Designing a nanobody against PemK

A lone tyrosine is the only aromatic residue in this site on PemK, a growth inhibitor from Pseudomonadota. It sits on a strand, in a surface that mixes small hydrophobic side chains with charged and polar ones.

The target sequence is: MALPTPAPGLVISYAYLWRDQAGAGAEEGRKDRPCAIVLTTRDDEGDTVVYVAPITHSRPEGDHTAVALPPGVKRRLGLDAAASWIITRELNRFVWPGYDLRPVSRDKPDVFAWGFLPVELLEAVKRAVAAHQRAKRLRAVDRG

The starting nanobody is: EVQLVESGGGLVQAGGSLRLSCVASGIDLDTYFMAWYRQPPGNERDWVATIVLDEISYADSVKGRFTVSRDNAKNTLYLQMNSLEPEDTATYYCWDFMQDIWGQGTLVTVSS

In silico complex, binder last:
Amino acid sequence: MALPTPAPGLVISYAYLWRDQAGAGAEEGRKDRPCAIVLTTRDDEGDTVVYVAPITHSRPEGDHTAVALPPGVKRRLGLDAAASWIITRELNRFVWPGYDLRPVSRDKPDVFAWGFLPVELLEAVKRAVAAHQRAKRLRAVDRG
Amino acid sequence: EVQLVESGGGLVQAGGSLRLSCVASGIDLDTYFMAWYRQPPGNERDWVATIVLDEISYADSVKGRFTVSRDNAKNTLYLQMNSLEPEDTATYYCWDFMQDIWGQGTLVTVSS
């Protein structure tokens, strides 16, 4: 099995743990979902650390900063046709590849990513995440 | 106008110390997603340290000698460099990797 090389913009299949669920004591995400890598860095051991933003079909009530995925982008990546948003007010952080990385489907056990966001969309996500941090409202859940 | 400006470089003898500053100017810039890089003369740019939110990581070559800190009131990132060696001679750059903005660099020369 060959894992993808993690890089900003890569959309991976991941068992994302929502900030509210983590605050209530949950240690595992409830389901696998597409997540966009926003940034990568290194830890003290030299391992790659990844920060991901979740993609959801749930319209984000009260969050005008969520970035809509255009239908054309979704088709190119092989995602479903339902309207989707990248949520930018929270992230999961983990050491790559982590225990929560998942295959994109049961019949493709060796495929963990759909592909890359267009650069313009990635830049919009990064700006929104940075803006949330400037407002001191960004939350990052540590998954290891 | 959004800019990063490094300062504090100069000539120092081996074993000495310097503190570099990286000032982020502009209302939409802060210091939560930053890195320090350095470029030795005639060489490729090398990673020195990264700060993401409250987490800081260092290259092995500088661990224990260099410390990154932040002053949010001044929108400034610092690189405290202690126990300097001639191999630390380089132009030092700060980088906002979320907005892909680099500073112009500040030269550090460490003499024997």

Every structure and outcome here comes from computed predictions of the interface, not from measurement. Numbering runs sequentially along each chain rather than by an antibody scheme. Mutations are always in the binder, and each mutant is made from and compared with the incumbent, the best design so far.

Problem: Should L29Q+D30W, in CDR1, bind worse than the starting design?

Solution: Yes, it is predicted to bind far worse. L29 grazed target R134 and D30 rested against it. The mutant cannot be placed reliably, so there are no new contacts to explain the loss.

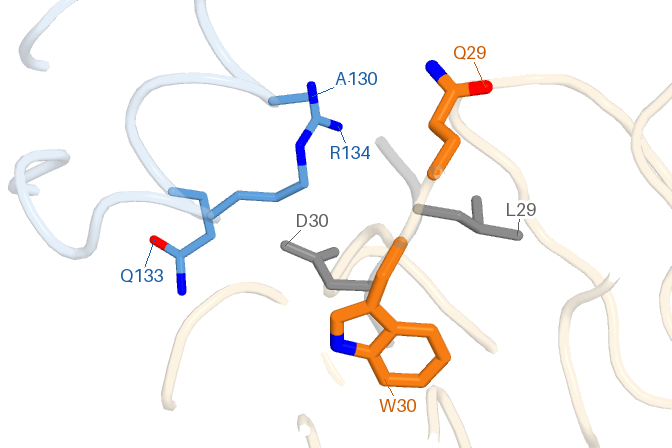
L29Q+D30W near target A130, Q133 and R134, with old side chains gray, new ones orange and target residues blue. In every panel, a dashed line is a polar contact in that particular model; the text follows the consensus of the predictions, so the two can differ.

Problem: Should we expect D28H+L53I+E55D to boost binding?

Solution: No, expect a steep decline. In CDR1, H28 loses the backbone hydrogen bond to target R134. In CDR2, I53 adds target L138, while the shorter D55 keeps the salt bridge to target R93 but drops the hydrogen bond to Y51. The losses may outweigh the gains.

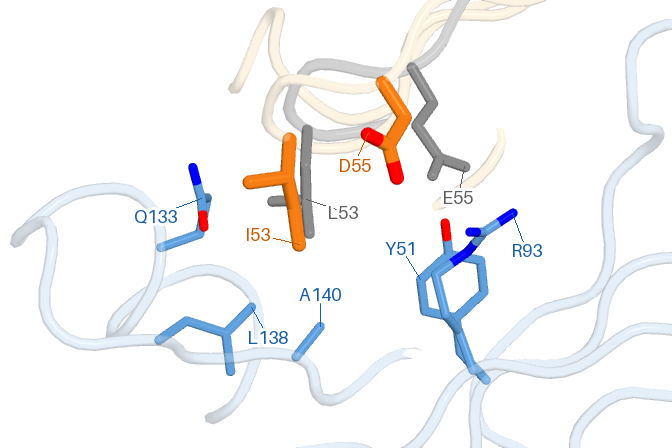
L53I+E55D near target Y51, R93, Q133 and L138.

Problem: Is D28T+T31S+L53F a poorer binder than the incumbent?

Solution: Yes, a far poorer one by prediction. D28 hydrogen-bonded to target R134, L53 lay against target Q133, and T31 had no lasting partner. Without a trustworthy pose, the cause stays open.

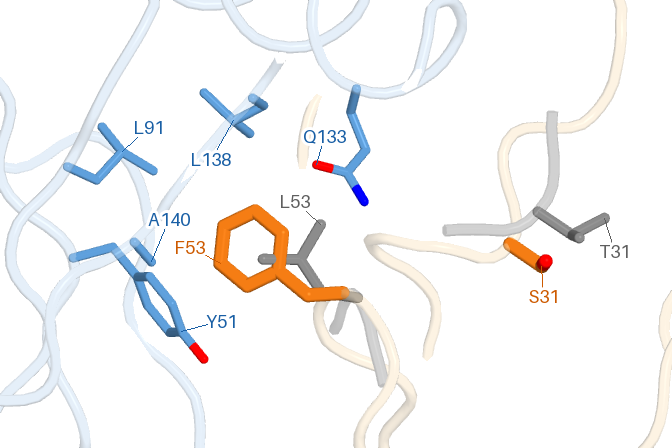
T31S+L53F near target Y51, Q133 and L138.

Problem: Would T50N, in CDR2, leave binding unaffected?

Solution: No, predicted binding rises sharply. T50 only brushed target T41, whereas N50 sits against it and hydrogen-bonds to the backbone of target R42. The amide probably reaches a strand backbone that threonine cannot. This mutant becomes the incumbent.

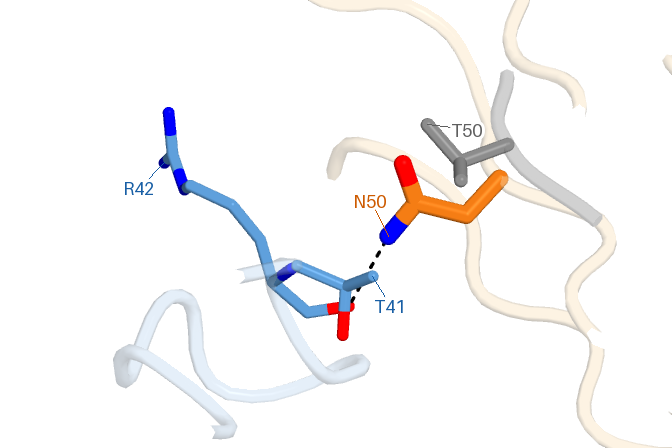
T50N beside target T41 and R42.

Problem: Would you expect M98W, in CDR3, to loosen the binder's hold?

Solution: Yes, the modelled hold loosens greatly. M98 touched target V38, K126 and V129. W98 trades V38 for A130, and binder D28 loses its hydrogen bond to target R134. The bulky ring may shift the binder along the helix.

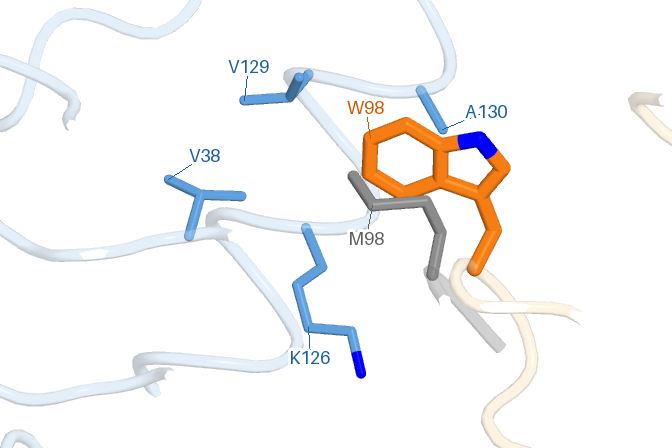
M98W among target V38, K126, V129 and A130.

Problem: What happens to binding with N50T+M98L+Q99F?

Solution: It is predicted to fall a long way, and no dependable pose emerges. Giving up N50's hydrogen bond to target R42 is a plausible cause, though the CDR3 mutations may contribute.

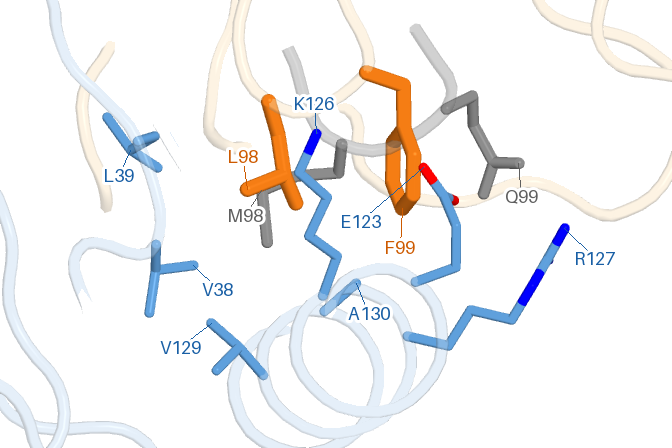
M98L+Q99F near target V38, K126, R127 and A130.

Problem: Should F97A, in CDR3, bind worse than the incumbent?

Solution: Yes, it is expected to bind far worse. F97 covered target L39 and T41 and made a backbone hydrogen bond to target K126. A97 holds no stable contact, which suggests a methyl group cannot replace the ring in this design.

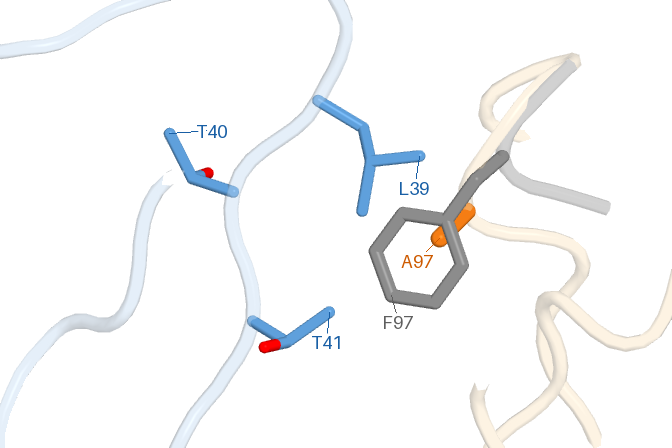
F97A beside target L39, T40 and T41.

Problem: Should we expect a boost from E55K+Q99F?

Solution: No, expect a decline. K55 gains a salt bridge to target D142 but sits near the like-charged R93, and F99 reaches target R127 and A130 where Q99 was idle. Meanwhile binder F97 loses its hydrogen bond to target K126, and CDR2 loses some packing, perhaps outweighing those gains.

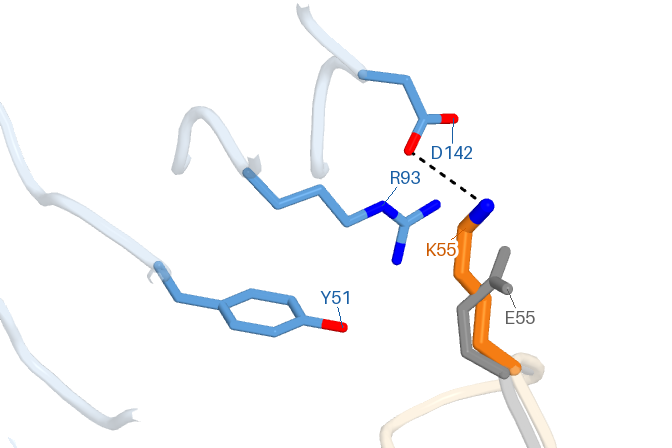
E55K near target Y51, R93 and D142.

Problem: Is D30N+I56T a poorer binder?

Solution: No, it is predicted to be about equivalent, and the incumbent stays. N30 swaps a salt bridge with target R134 for a hydrogen bond to the backbone of target A130, possibly an even trade. Binder position 56 skims target D44 either way.

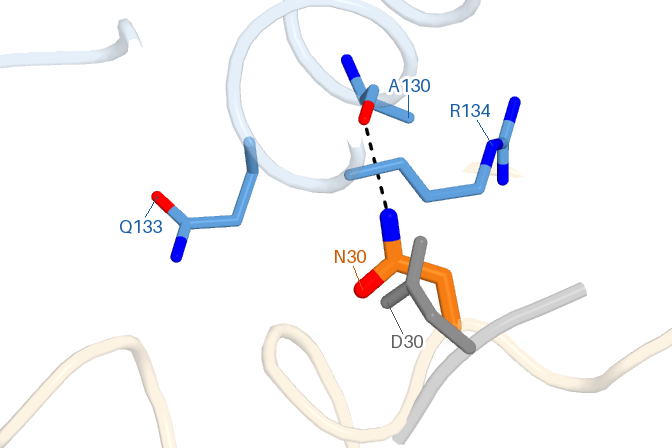
D30N near target A130, Q133 and R134.

Problem: Would Y32I+E55S+D100E leave binding unaffected?

Solution: Yes, predicted binding is essentially unaffected, so the incumbent stays. I32 still meets target Q133, and E100 gains a salt bridge with target K126. S55 lets go of target R93, but binder D54 pairs with it, which may compensate.

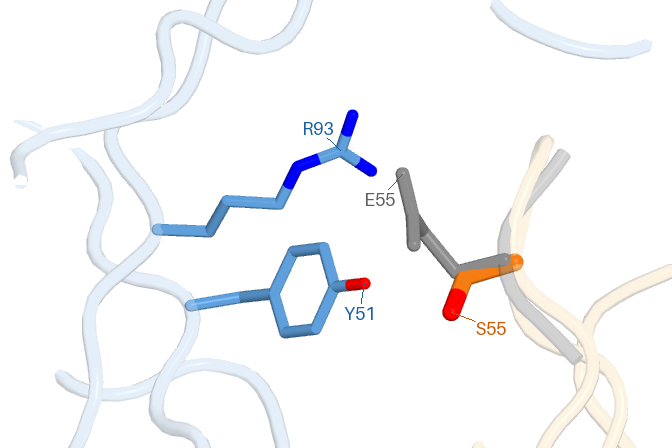
E55S beside target Y51 and R93.

Problem: Would you expect L29I+F33R, in CDR1, to loosen the hold?

Solution: Yes, the predicted hold is far looser, with no reliable pose. F33 leaned on target Q133, while L29 hardly reached target R134. Arginine may be unwelcome beside this positively charged helix, but it is not tested alone.

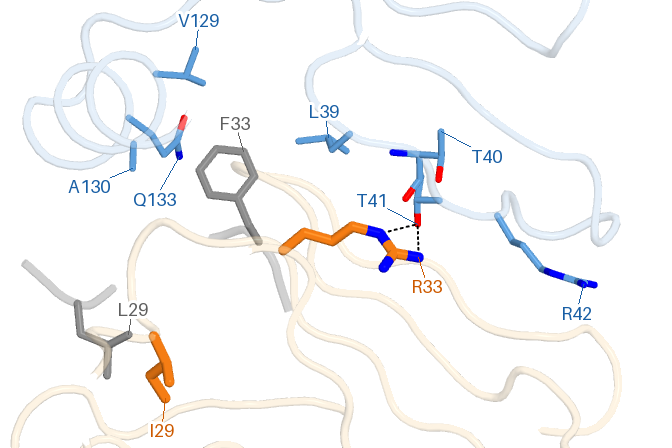
L29I+F33R near target L39, V129 and Q133.

Problem: What happens to binding with D28L+L53M?

Solution: It is predicted to go down. M53 adds target A140 to the Q133 and L138 that leucine touched, but L28 gives up a salt bridge and backbone hydrogen bond with target R134. Binder F97 also loses contacts, so the cost may be shared.

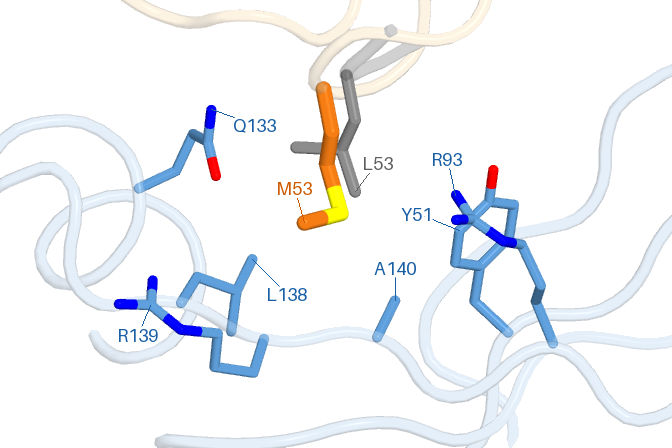
L53M near target Q133, L138 and A140.

Problem: Should D28E+E55K+M98L bind worse than the incumbent?

Solution: No, it is predicted to bind better, and all three mutations carry forward. K55 bridges to target D142, while binder D54 pairs with target R93, perhaps easing the repulsion between lysine and arginine. L98 keeps target K126 and moves from V38 and V129 to A130. E28 loses its grip on target R134. No single mutation can be credited.

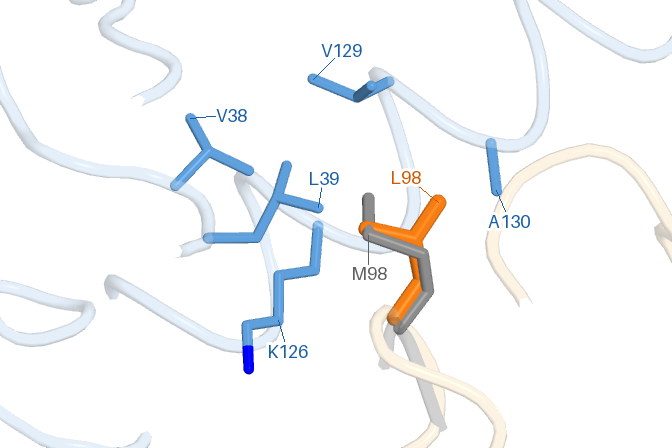
M98L among target V38, K126, V129 and A130.

Problem: Should we expect L53G+S57I, in CDR2, to boost binding?

Solution: No, expect a large decline, with no convincing pose. Glycine removes the side chain that met target Q133 and L138. Isoleucine lacks the hydroxyl of S57, which hydrogen-bonded to the backbone of target R42. Either loss could matter.

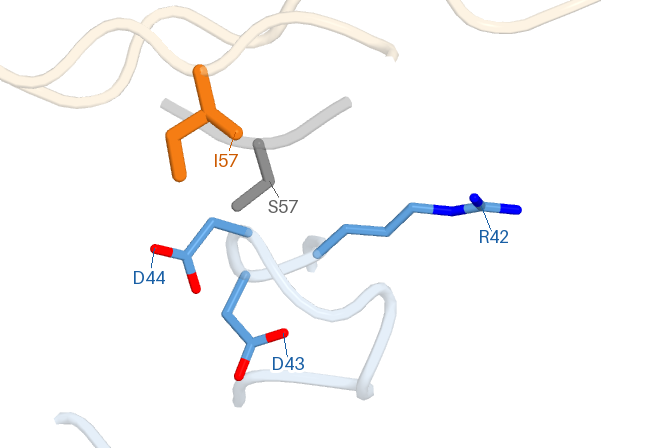
S57I beside target R42, D43 and D44.

Problem: Is F97A+Q99F a poorer binder?

Solution: No, it is a better binder by prediction, and the new incumbent. A97 keeps only a faint touch on target L39 and T40, but F99 lies along target K126, R127 and A130, and binder E28 engages target R127 and R134. Both mutations appeared in losing mutants earlier. The new ring may pay off once the old one is gone, although the surrounding design has changed too.

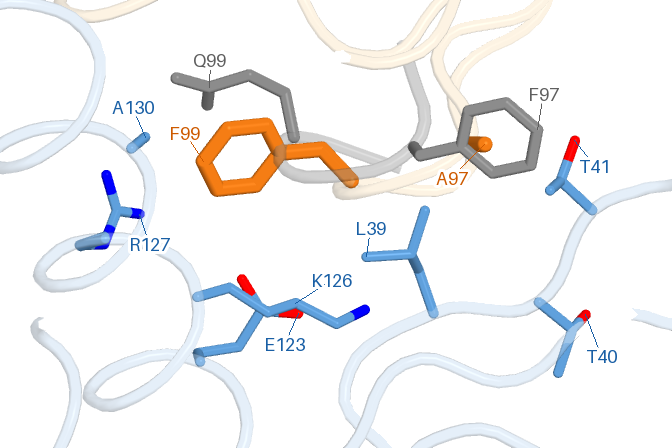
F97A+Q99F near target L39, T41, K126, R127 and A130.

Problem: Would N50Q+L98F leave binding unaffected?

Solution: No, computed binding drops sharply. Q50 keeps the hydrogen bonds to target T41 and R42, and F98 exchanges target A130 for V38, L39 and V129. Binder F33, however, parts from target Q133 and L138, so the larger side chains may prop the interface open.

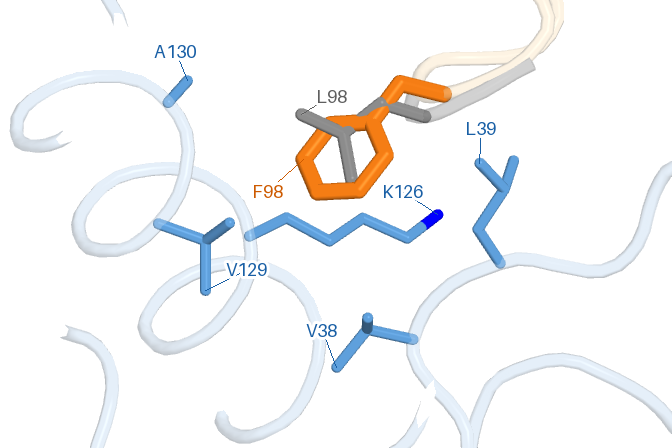
L98F among target V38, L39, K126 and V129.

Problem: Would you expect F33D+V52W to loosen the hold?

Solution: Yes, the predicted hold weakens greatly and the pose becomes uncertain. F33 contacted target L39, Q133 and L138, and V52 fitted against target T41 and Y51. A charge among leucines or an oversized ring could each be responsible.

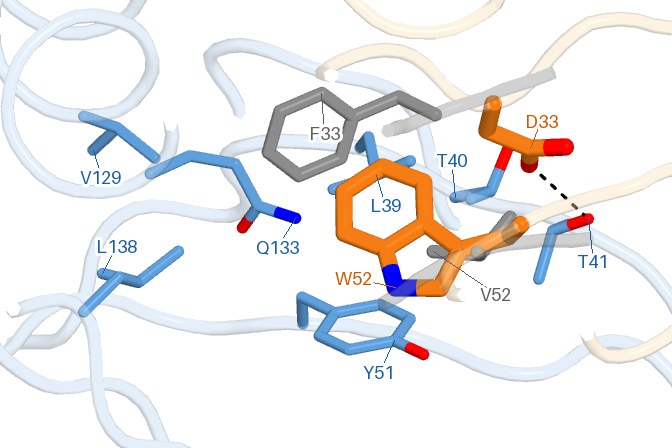
F33D+V52W near target L39, T41, Y51, Q133 and L138.

Problem: What happens to binding with E28D+L98M+F99R?

Solution: It is expected to go down. M98 trades target A130 for V38, L39 and V129, but D28 and R99 both come away from the target helix. Aspartate may be too short in this arrangement, and arginine may be repelled by target K126 and R127.

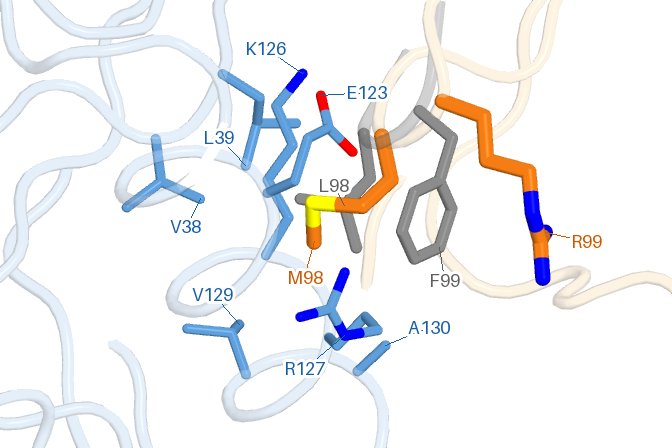
L98M+F99R near target V38, K126, R127 and A130.

The best design overall carries D28E+T50N+E55K+F97A+M98L+Q99F. It has a confidently modelled interface and is predicted to bind far better than the start.

Its sequence is: EVQLVESGGGLVQAGGSLRLSCVASGIELDTYFMAWYRQPPGNERDWVANIVLDKISYADSVKGRFTVSRDNAKNTLYLQMNSLEPEDTATYYCWDALFDIWGQGTLVTVSS

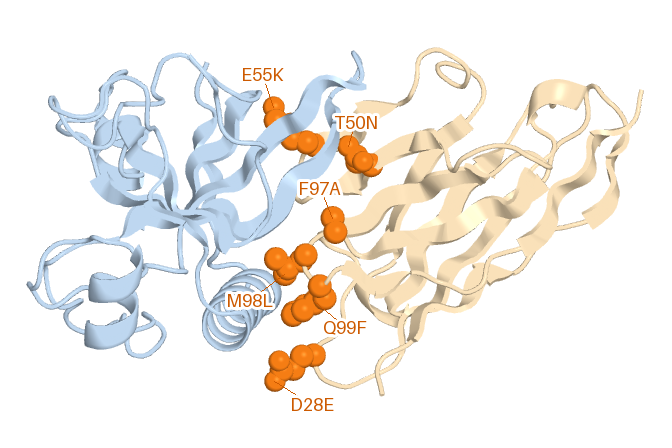
The final complex, with the target pale blue, the binder pale orange and side chains that differ from the start as orange spheres.

Along the target's strands, the predictions favor asparagine at binder position 50, hydrogen-bonded to target T41 and the R42 backbone. This is the only gain traced to a single mutation. Nearby, they favor compact V52 against target Y51, and the binder pair D54 and K55 facing target R93 and D142. Hydrophobic F33 and L53 on the binder cover target Q133 and L138.

Along the target's helix, they favor leucine at binder position 98 and phenylalanine at 99 against target K126 and A130, together with alanine at 97 and a glutamate at 28 that reaches target R127 and R134. Binder positions 30, 32, 56 and 100 tolerate some change.

The predictions argue against tryptophan at binder position 98 and against removing the ring at 97 alone. On the weaker evidence of combined mutations, they also disfavor phenylalanine at 98, charge at 33, bulk at 52, glycine at 53, isoleucine at 57 and arginine at 99.